# Side-chain changes in a nanobody against a stress-response A/B barrel protein

The target was a bacterial stress-response A/B barrel domain-containing protein.

Target sequence: MIRHTVAFRLKHEVGSAEETSFLADALVLAKIPSVRNFEQLRQTSPKNDFTVGFSMEFDDQAGYDTYNLHPLHVAFVRDRWMPEVADFLEIDYTRL

Starting nanobody: AVQLQASGGGFVQPGGSLRLSCAASGFSPRIIFMGWFRQAPGKEREFVSAISTIDGEAYYADSVKGRFTISRDNSKNTVYLQMNSLRAEDTATYYCAAIAVSGDSGYRGPYYWGQGTQVTVSS

The two are predicted to dock like this:
């Protein structure tokens, strides 16, 4: 099992209509067959400038690779992520 | 690791044109996106354009639509940014970026970045 997480900050203000639109469109990622337990999260720690998080799981690396290359993920990254995300940090995990 | 070599910047008068290029080389993970960002002094880096190597579709920031065209040479892992009708507000350091899949190290955010190339639009 691989846990894929990303913490990020949009160029849009927190709570804006633009943030809401971005998060709504990101729900297409949950439709990708290899994605398990997709979550959208509010980042609340005062120790960084990120505002939002995504979390999802893959059964294995093959599922992760399928996600990376899936047409829905490719379109989302091209059309929404690259234009609208100001900064992000990806952290992936496996169980100890 | 992916290495990105950006070139083609320079000085140009308003209304002029420049063509940037960015060649990817080095360790050969599969590159799935290439694109351009820019940063003016005192501002955050902003998105300009991107192209998917998977479906070949391009996307543009509203500020450059109709003036800039991104394209790629599939055989060379190279993208180009044709910049027409340049304006003073296009003055910035332009950075090439890539997202790649690597079986060795997994995905690492943020983007792979090239060195910037300066574009200056001034009369």
């Amino acid at each position: 099992m691989i846990r894929h997480t990303v913490a990020f900050r949009l160029k849009h203000e927190v709570g804006s209509a633009e943030e809401t639109s971005f998060l709504a469109d990101a729900l297409v990622l949950a439709k990708i067959p290899s994605v398990r337990n997709f979550e959208q999260l509010r980042q609340t720690s005062p120790k960084n400038d990120f505002t939002v998080g995504f979390s999802m799981e893959f059964d294995d690396q093959a599922g992760y690779d399928t996600y990376n290359l899936h047409p829905l993920h490719v379109a989302f990254v091209r059309d929404r992520w690259m234009p609208e995300v100001a900064d992000f940090l990806e952290i992936d995990y496996t169980r100890l | 690791a992916v290495q990105l070599q950006a070139s083609g910047g320079g000085f140009v008068q308003p209304g002029g044109s420049l063509r940037l290029s960015c060649a990817a080389s080095g360790f050969s993970p599969r590159i799935i996106f290439m694109g351009w960002f820019r940063q003016a002094p005192g501002k955050e880096r902003e998105f300009v354009s991107a192209i998917s190597t998977i479906d070949g579709e391009a996307y543009y920031a509203d500020s450059v639509k109709g003036r800039f065209t991104i394209s790629r040479d599939n055989s060379k892992n190279t993208v180009y940014l044709q910049m027409n009708s340049l304006r003073a507000e296009d003055t910035a350091t332009y950075y090439c970026a890539a997202i790649a899949v690597s079986g060795d190290s997994g995905y690492r955010g943020p983007y792979y970045w090239g060195q910037g190339t300066q574009v200056t639009v001034s009369s």

All structures and outcomes described here were predicted by computation, and none was measured in an experiment.

## Tyrosine 107 to aspartate

On this prediction, changing tyrosine 107 to aspartate would make binding weaker than in the starting design, which remained the incumbent. The tyrosine, in the binder's CDR3 loop, had only grazed target Glu90, and the variant could not be placed reliably. A carboxylate may have been unwelcome beside that glutamate, although the loss of the tyrosine itself could also have mattered.

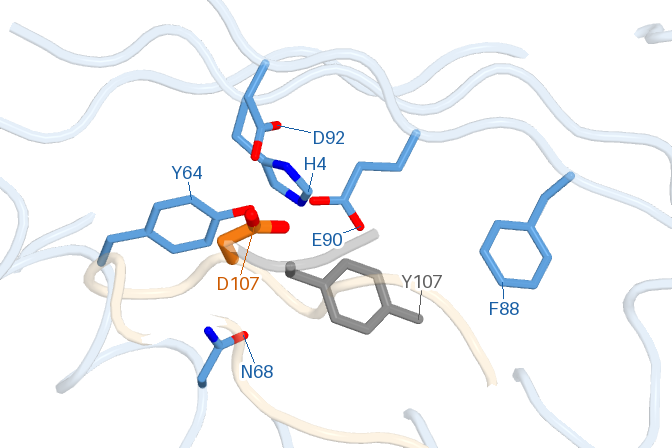
Tyrosine 107 to aspartate laid onto the incumbent's pose, with the old side chain gray, the new one orange, and target residues including Glu90 and Asp92 blue. Throughout, dashed lines are the polar contacts of just the one model drawn; the description keeps to bonds found in a majority of the models.

## Tyrosine 111 to leucine

Once tyrosine 111 was changed to leucine, the predicted interaction was undermined. This CDR3 ring had rested against target Met82 and Phe88, whereas the leucine design had no dependable pose. Leucine is also hydrophobic, so the patch probably favored the reach and flat face of an aromatic ring.

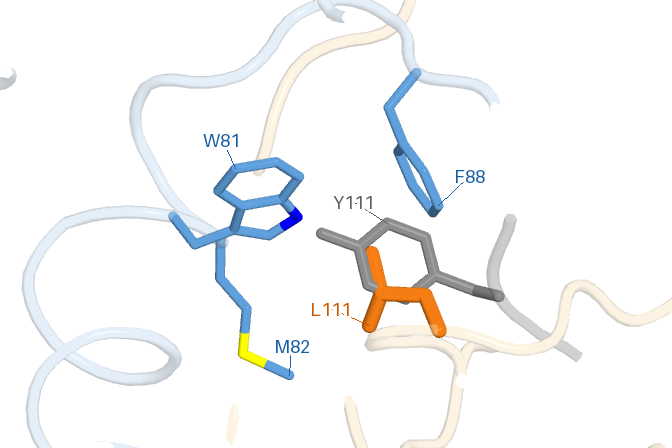
Tyrosine 111 to leucine, with target Trp81, Met82 and Phe88.

## Tyrosine 107 to phenylalanine

Changing tyrosine 107 to phenylalanine was predicted to render the nanobody a less potent binder than the incumbent. Only a hydroxyl was removed, yet the binding geometry became uncertain. That suggested a role for the polar group, though the tyrosine's faint contact with target Glu90 did not establish one.

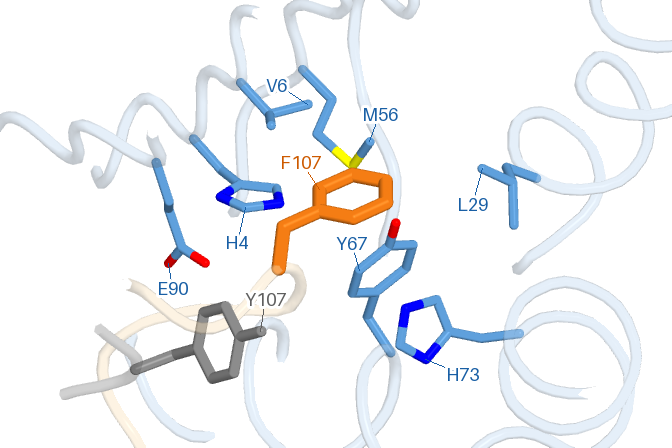
Tyrosine 107 to phenylalanine laid onto the incumbent's pose, with target residues including His4, Tyr67 and Glu90.

## Serine 52 to alanine

Serine 52 to alanine was worth a look, because it impaired computed binding. The CDR2 serine had lain at the fringe of target Val74 and Arg78, and with alanine no convincing arrangement emerged. Such marginal contacts did not explain the loss.

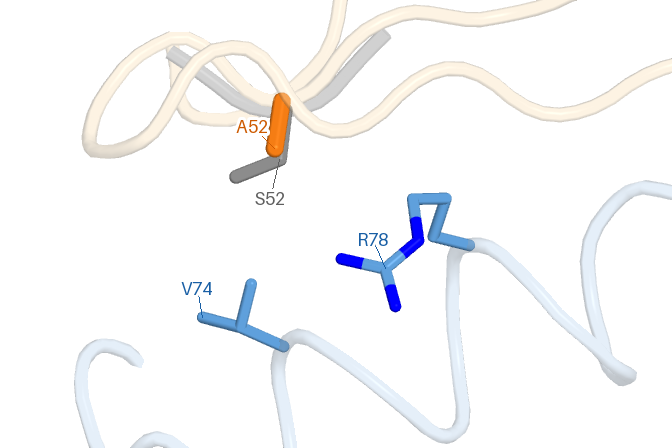
Serine 52 to alanine laid onto the incumbent's pose, with target Val74 and Arg78.

## Isoleucine 32 to leucine

Isoleucine 32 to leucine amounted to an upgrade in predicted binding, and this design became the incumbent. The CDR1 isoleucine had brushed target Asn68 and Leu69, while leucine brushed only Leu69. No new contact accounted for the gain. Moving the side-chain branch away from the backbone may have let the loop settle more comfortably.

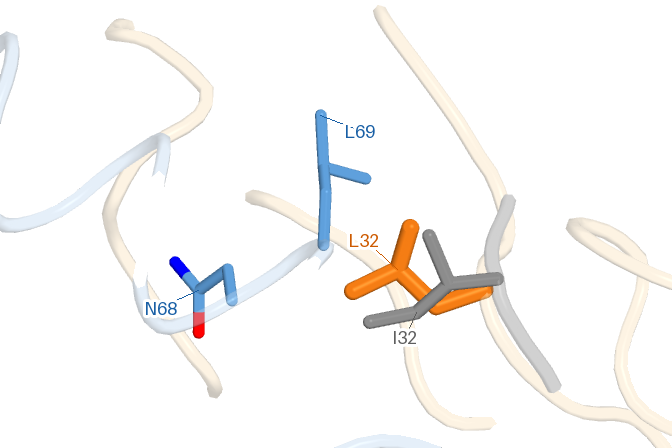
Isoleucine 32 to leucine, with target Asn68 and Leu69.

## Arginine 30 to glycine

As modelled, changing arginine 30 to glycine would make binding weaker. In the incumbent, this CDR1 arginine made only light contact with target Leu69, and the glycine design lacked a well-defined pose. Glycine frees the backbone as well as removing a side chain, so a looser loop was a possible cause.

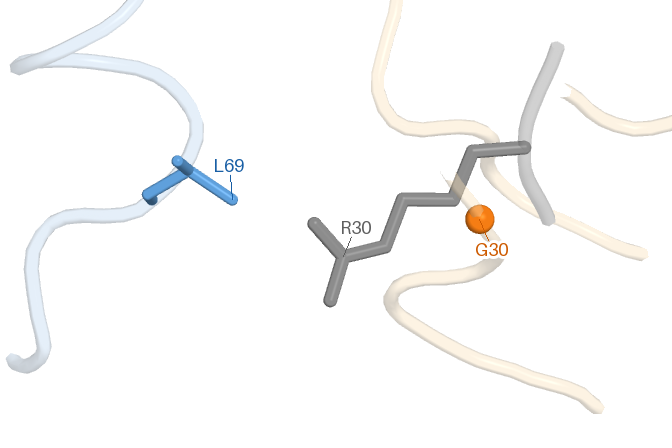
Arginine 30 to glycine, with target Leu69.

## Phenylalanine 33 to asparagine

Once phenylalanine 33 was changed to asparagine, the computed interaction was severely undermined. The CDR1 ring had nestled against target Val74, Val77, Arg78 and Met82, and the variant could not be positioned with confidence. A short polar amide was presumably a poor cover for this broad, largely nonpolar surface.

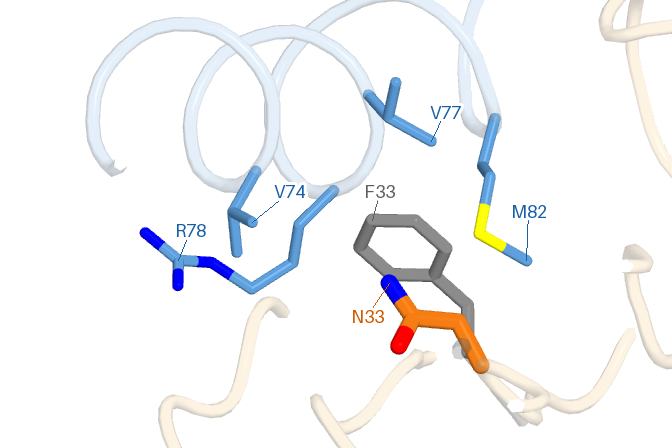
Phenylalanine 33 to asparagine laid onto the incumbent's pose, with target Val74, Val77, Arg78 and Met82.

## Isoleucine 54 to threonine

Changing isoleucine 54 to threonine was predicted to leave the nanobody far less potent at binding. In the incumbent, this CDR2 residue leaned on target Leu69; with threonine, the placement was unreliable. Threonine keeps the branching of isoleucine but is smaller and more polar, which pointed to a need for hydrophobic bulk.

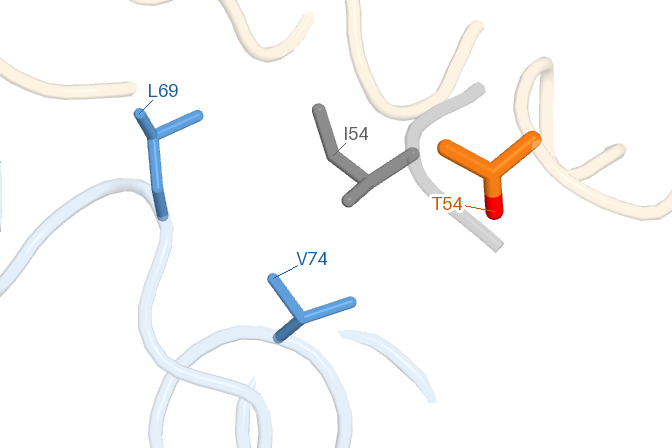
Isoleucine 54 to threonine, with target Leu69 and Val74.

## Serine 105 to leucine

Serine 105 to leucine merited attention because it scarcely moved predicted binding, and the incumbent stood. The CDR3 serine had just reached target Gln61, and leucine found no lasting partner. The added hydrophobic surface apparently had nothing to bury itself against.

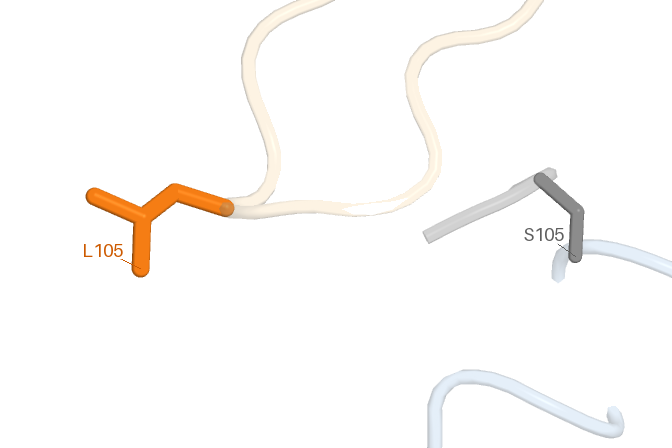
Serine 105 to leucine, with the old binder laid onto the new pose and no target residue near enough to draw.

## Tyrosine 107 to phenylalanine, with Leu32 present

Tyrosine 107 to phenylalanine, now in a binder carrying Leu32, was a large downgrade to modelled binding. In this incumbent the tyrosine lay firmly against target Glu90, and phenylalanine again gave no trustworthy pose. The closer contact may explain why losing the hydroxyl cost more than before.

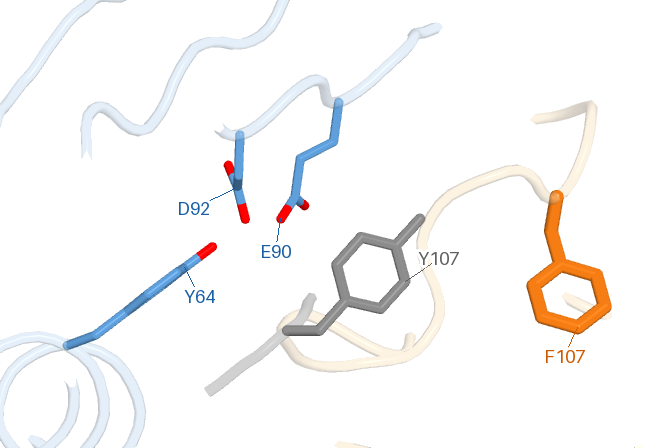
Tyrosine 107 to phenylalanine laid onto the incumbent's pose, with target Tyr64, Glu90 and Asp92.

## Valine 101 to glutamine

By this prediction, changing valine 101 to glutamine would make binding stronger, and the change joined Leu32 in the incumbent. The CDR3 valine had held no consistent contact in the preceding incumbent, whereas glutamine formed a hydrogen bond to target Asp65. Its longer, amide-tipped side chain seemed suited to this polar part of a target helix.

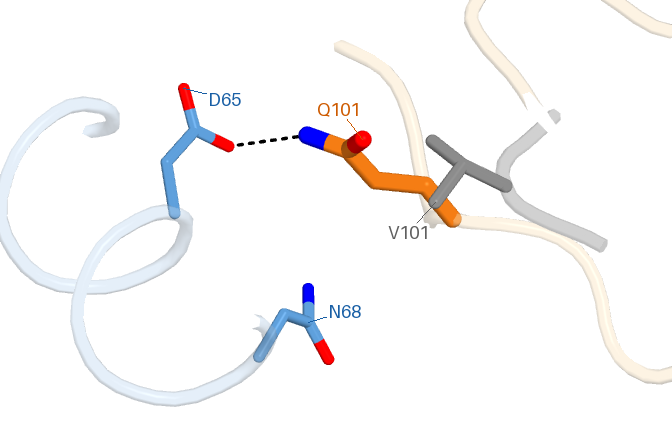
Valine 101 to glutamine, with target Asp65 and Asn68.

## Proline 110 to arginine

Once proline 110 was changed to arginine, the predicted interaction was greatly strengthened, and the design became the incumbent. The CDR3 proline had sat against target Phe88, while arginine lay against Leu89 on the same strand. Binder Gln101 also gained packing against target Asn68, and binder Gly109 formed a hydrogen bond with target Glu90, main chain to main chain.

Proline restricts backbone geometry, so its removal plausibly let the loop align with the strand. This one substitution could not separate that effect from the contribution of the arginine side chain.

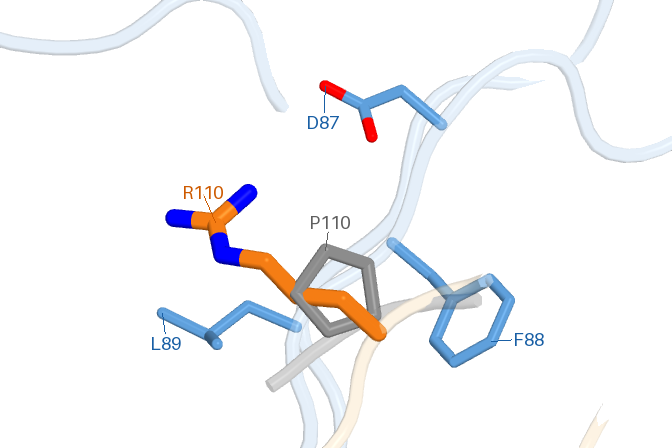
Proline 110 to arginine, with target Asp87, Phe88 and Leu89.

## Aspartate 55 to methionine

Changing aspartate 55 to methionine rendered the modelled binder less potent than the incumbent. This CDR2 position traded a salt bridge with target Arg78 for nonpolar contact with Val74. Binder Glu57 switched from packing against Arg78 to pairing with its charge, and binder Phe33 lost contact with that arginine, while framework Phe37 reached target Met82. The replacements apparently did not repay the loss of the original arrangement around Arg78.

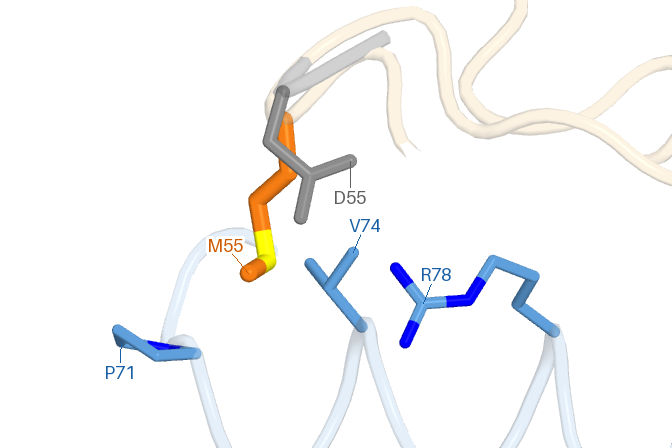
Aspartate 55 to methionine, with target Pro71, Val74 and Arg78.

## Serine 102 to leucine

Serine 102 to leucine was instructive, because it impaired predicted binding. The CDR3 serine had fitted against target Tyr64, made a hydrogen bond involving backbone with Asn68, and made another to Glu90. Leucine kept no stable contact, and binder Gln101 lost its packing against Asn68. The site probably needed a small polar residue.

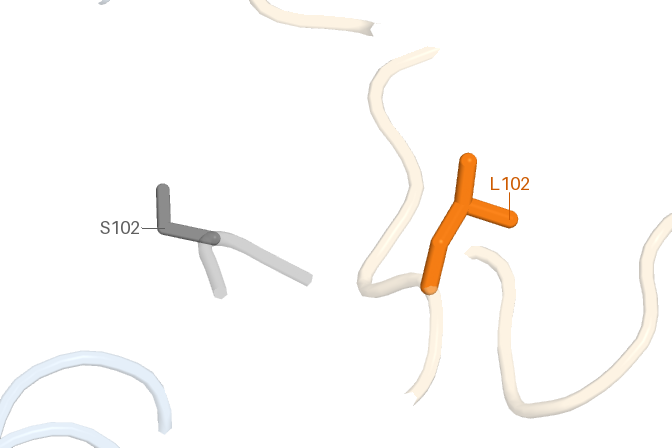
Serine 102 to leucine, with the old binder laid onto the new pose and no target residue near enough to draw.

## Glutamate 57 to lysine

Glutamate 57 to lysine could be regarded as neutral for computed binding, and it was not carried forward. Both side chains at this CDR2 position lay against target Arg78. Tolerance of a charge reversal suggested that the contact depended more on their methylene groups than on their charged tips.

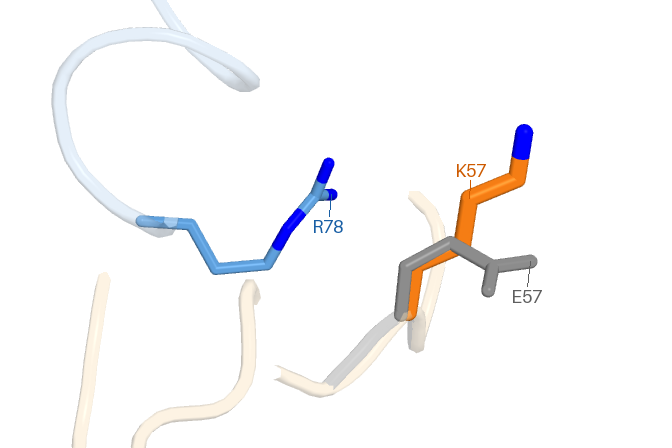
Glutamate 57 to lysine, with target Arg78.

## Glycine 109 to histidine

On this prediction, changing glycine 109 to histidine would make binding much weaker. Histidine still made hydrogen bonds to target Glu90, but the pairing of the two main chains was gone, as was the packing of binder Gln101 against target Asn68. A side chain here may have distorted CDR3 enough to outweigh the new bonds.

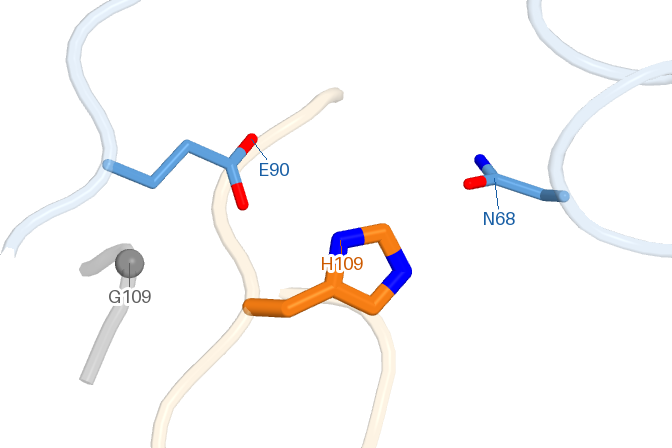
Glycine 109 to histidine, with target Asn68 and Glu90.

## Glycine 109 to glutamate

Once glycine 109 was changed to glutamate, the modelled interaction was sharply undermined. Glutamate pressed against target Glu90 and made a hydrogen bond involving backbone, but brought two negative charges together. Binder Arg110 gained contact with target Phe88. Repulsion may have contributed, yet histidine had also fared badly, so the shared loss of glycine and its main-chain pairing was the likelier cause.

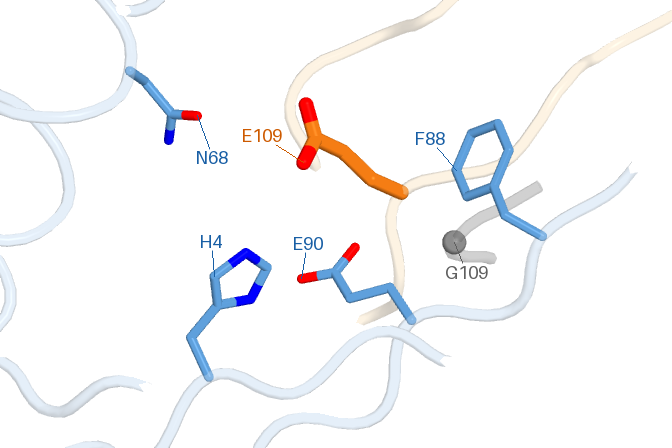
Glycine 109 to glutamate, with target His4, Asn68, Phe88 and Glu90.

## Arginine 108 to tryptophan

Changing arginine 108 to tryptophan was predicted to leave the binder about as potent as the incumbent, which was retained. The CDR3 arginine had skimmed target Leu89 and Glu90, and tryptophan skimmed only Leu89. Elsewhere, binder Phe37 met target Met82, binder Gly103 made a backbone hydrogen bond to target Glu90, and binder Arg110 formed a salt bridge with target Asp87. Why these additions brought no net gain was unclear.

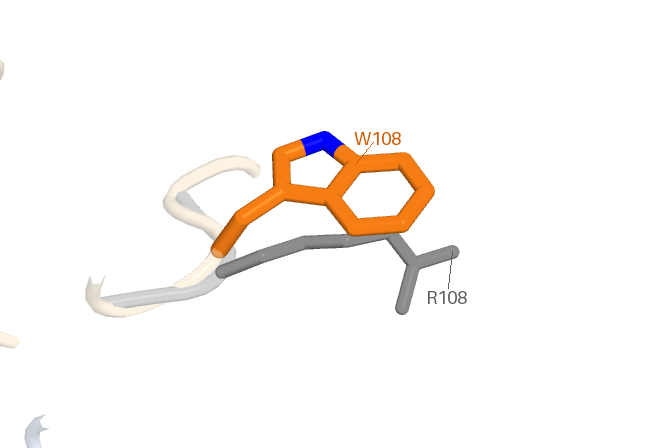
Arginine 108 to tryptophan, with no target residue near enough to draw.

## The final design and the target's preferences

The best design combined isoleucine 32 to leucine, valine 101 to glutamine and proline 110 to arginine. Its predicted binding was far better than that of the start, and its interface was modelled with confidence.

Final nanobody: AVQLQASGGGFVQPGGSLRLSCAASGFSPRILFMGWFRQAPGKEREFVSAISTIDGEAYYADSVKGRFTISRDNSKNTVYLQMNSLRAEDTATYYCAAIAQSGDSGYRGRYYWGQGTQVTVSS

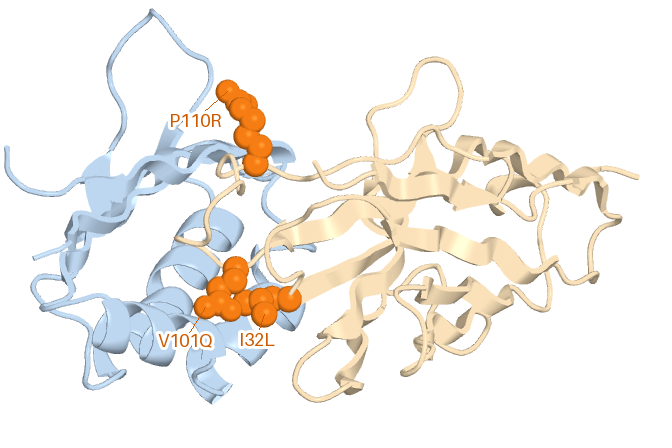
The whole final complex, with the target pale blue, the binder pale orange and the side chains that differ from the start as orange spheres.

The predictions favored a hydrophobic core built from aromatic residues at binder positions 33 and 111, which together covered target Val74, Val77, Met82 and Phe88, with binder Ile54 against target Leu69. Binder Phe47, Ala50, Tyr59 and Ile99 added packing around target Met82 and Pro83, although they were never varied. Beside target Arg78, the binder's salt-bridging Asp55 was preferred, while position 57 accepted either charge.

In CDR3, the predictions favored polar contacts and a close approach to the target strand bearing Glu90. That meant glutamine at 101, which finally lay against target Asn68, a small hydrogen-bonding serine at 102, tyrosine with its hydroxyl at 107, glycine at 109, and arginine in place of proline at 110. At the margins, binder Arg30, Leu32 and Ser52 were preferred despite their light contacts.

The changes to avoid, on these predictions, were smaller or more polar residues in the hydrophobic core, removal of the hydroxyl at binder position 107 or the charge at 55, and added bulk at 102 or 109. Larger hydrophobic side chains at binder positions 105 and 108 offered no expected advantage.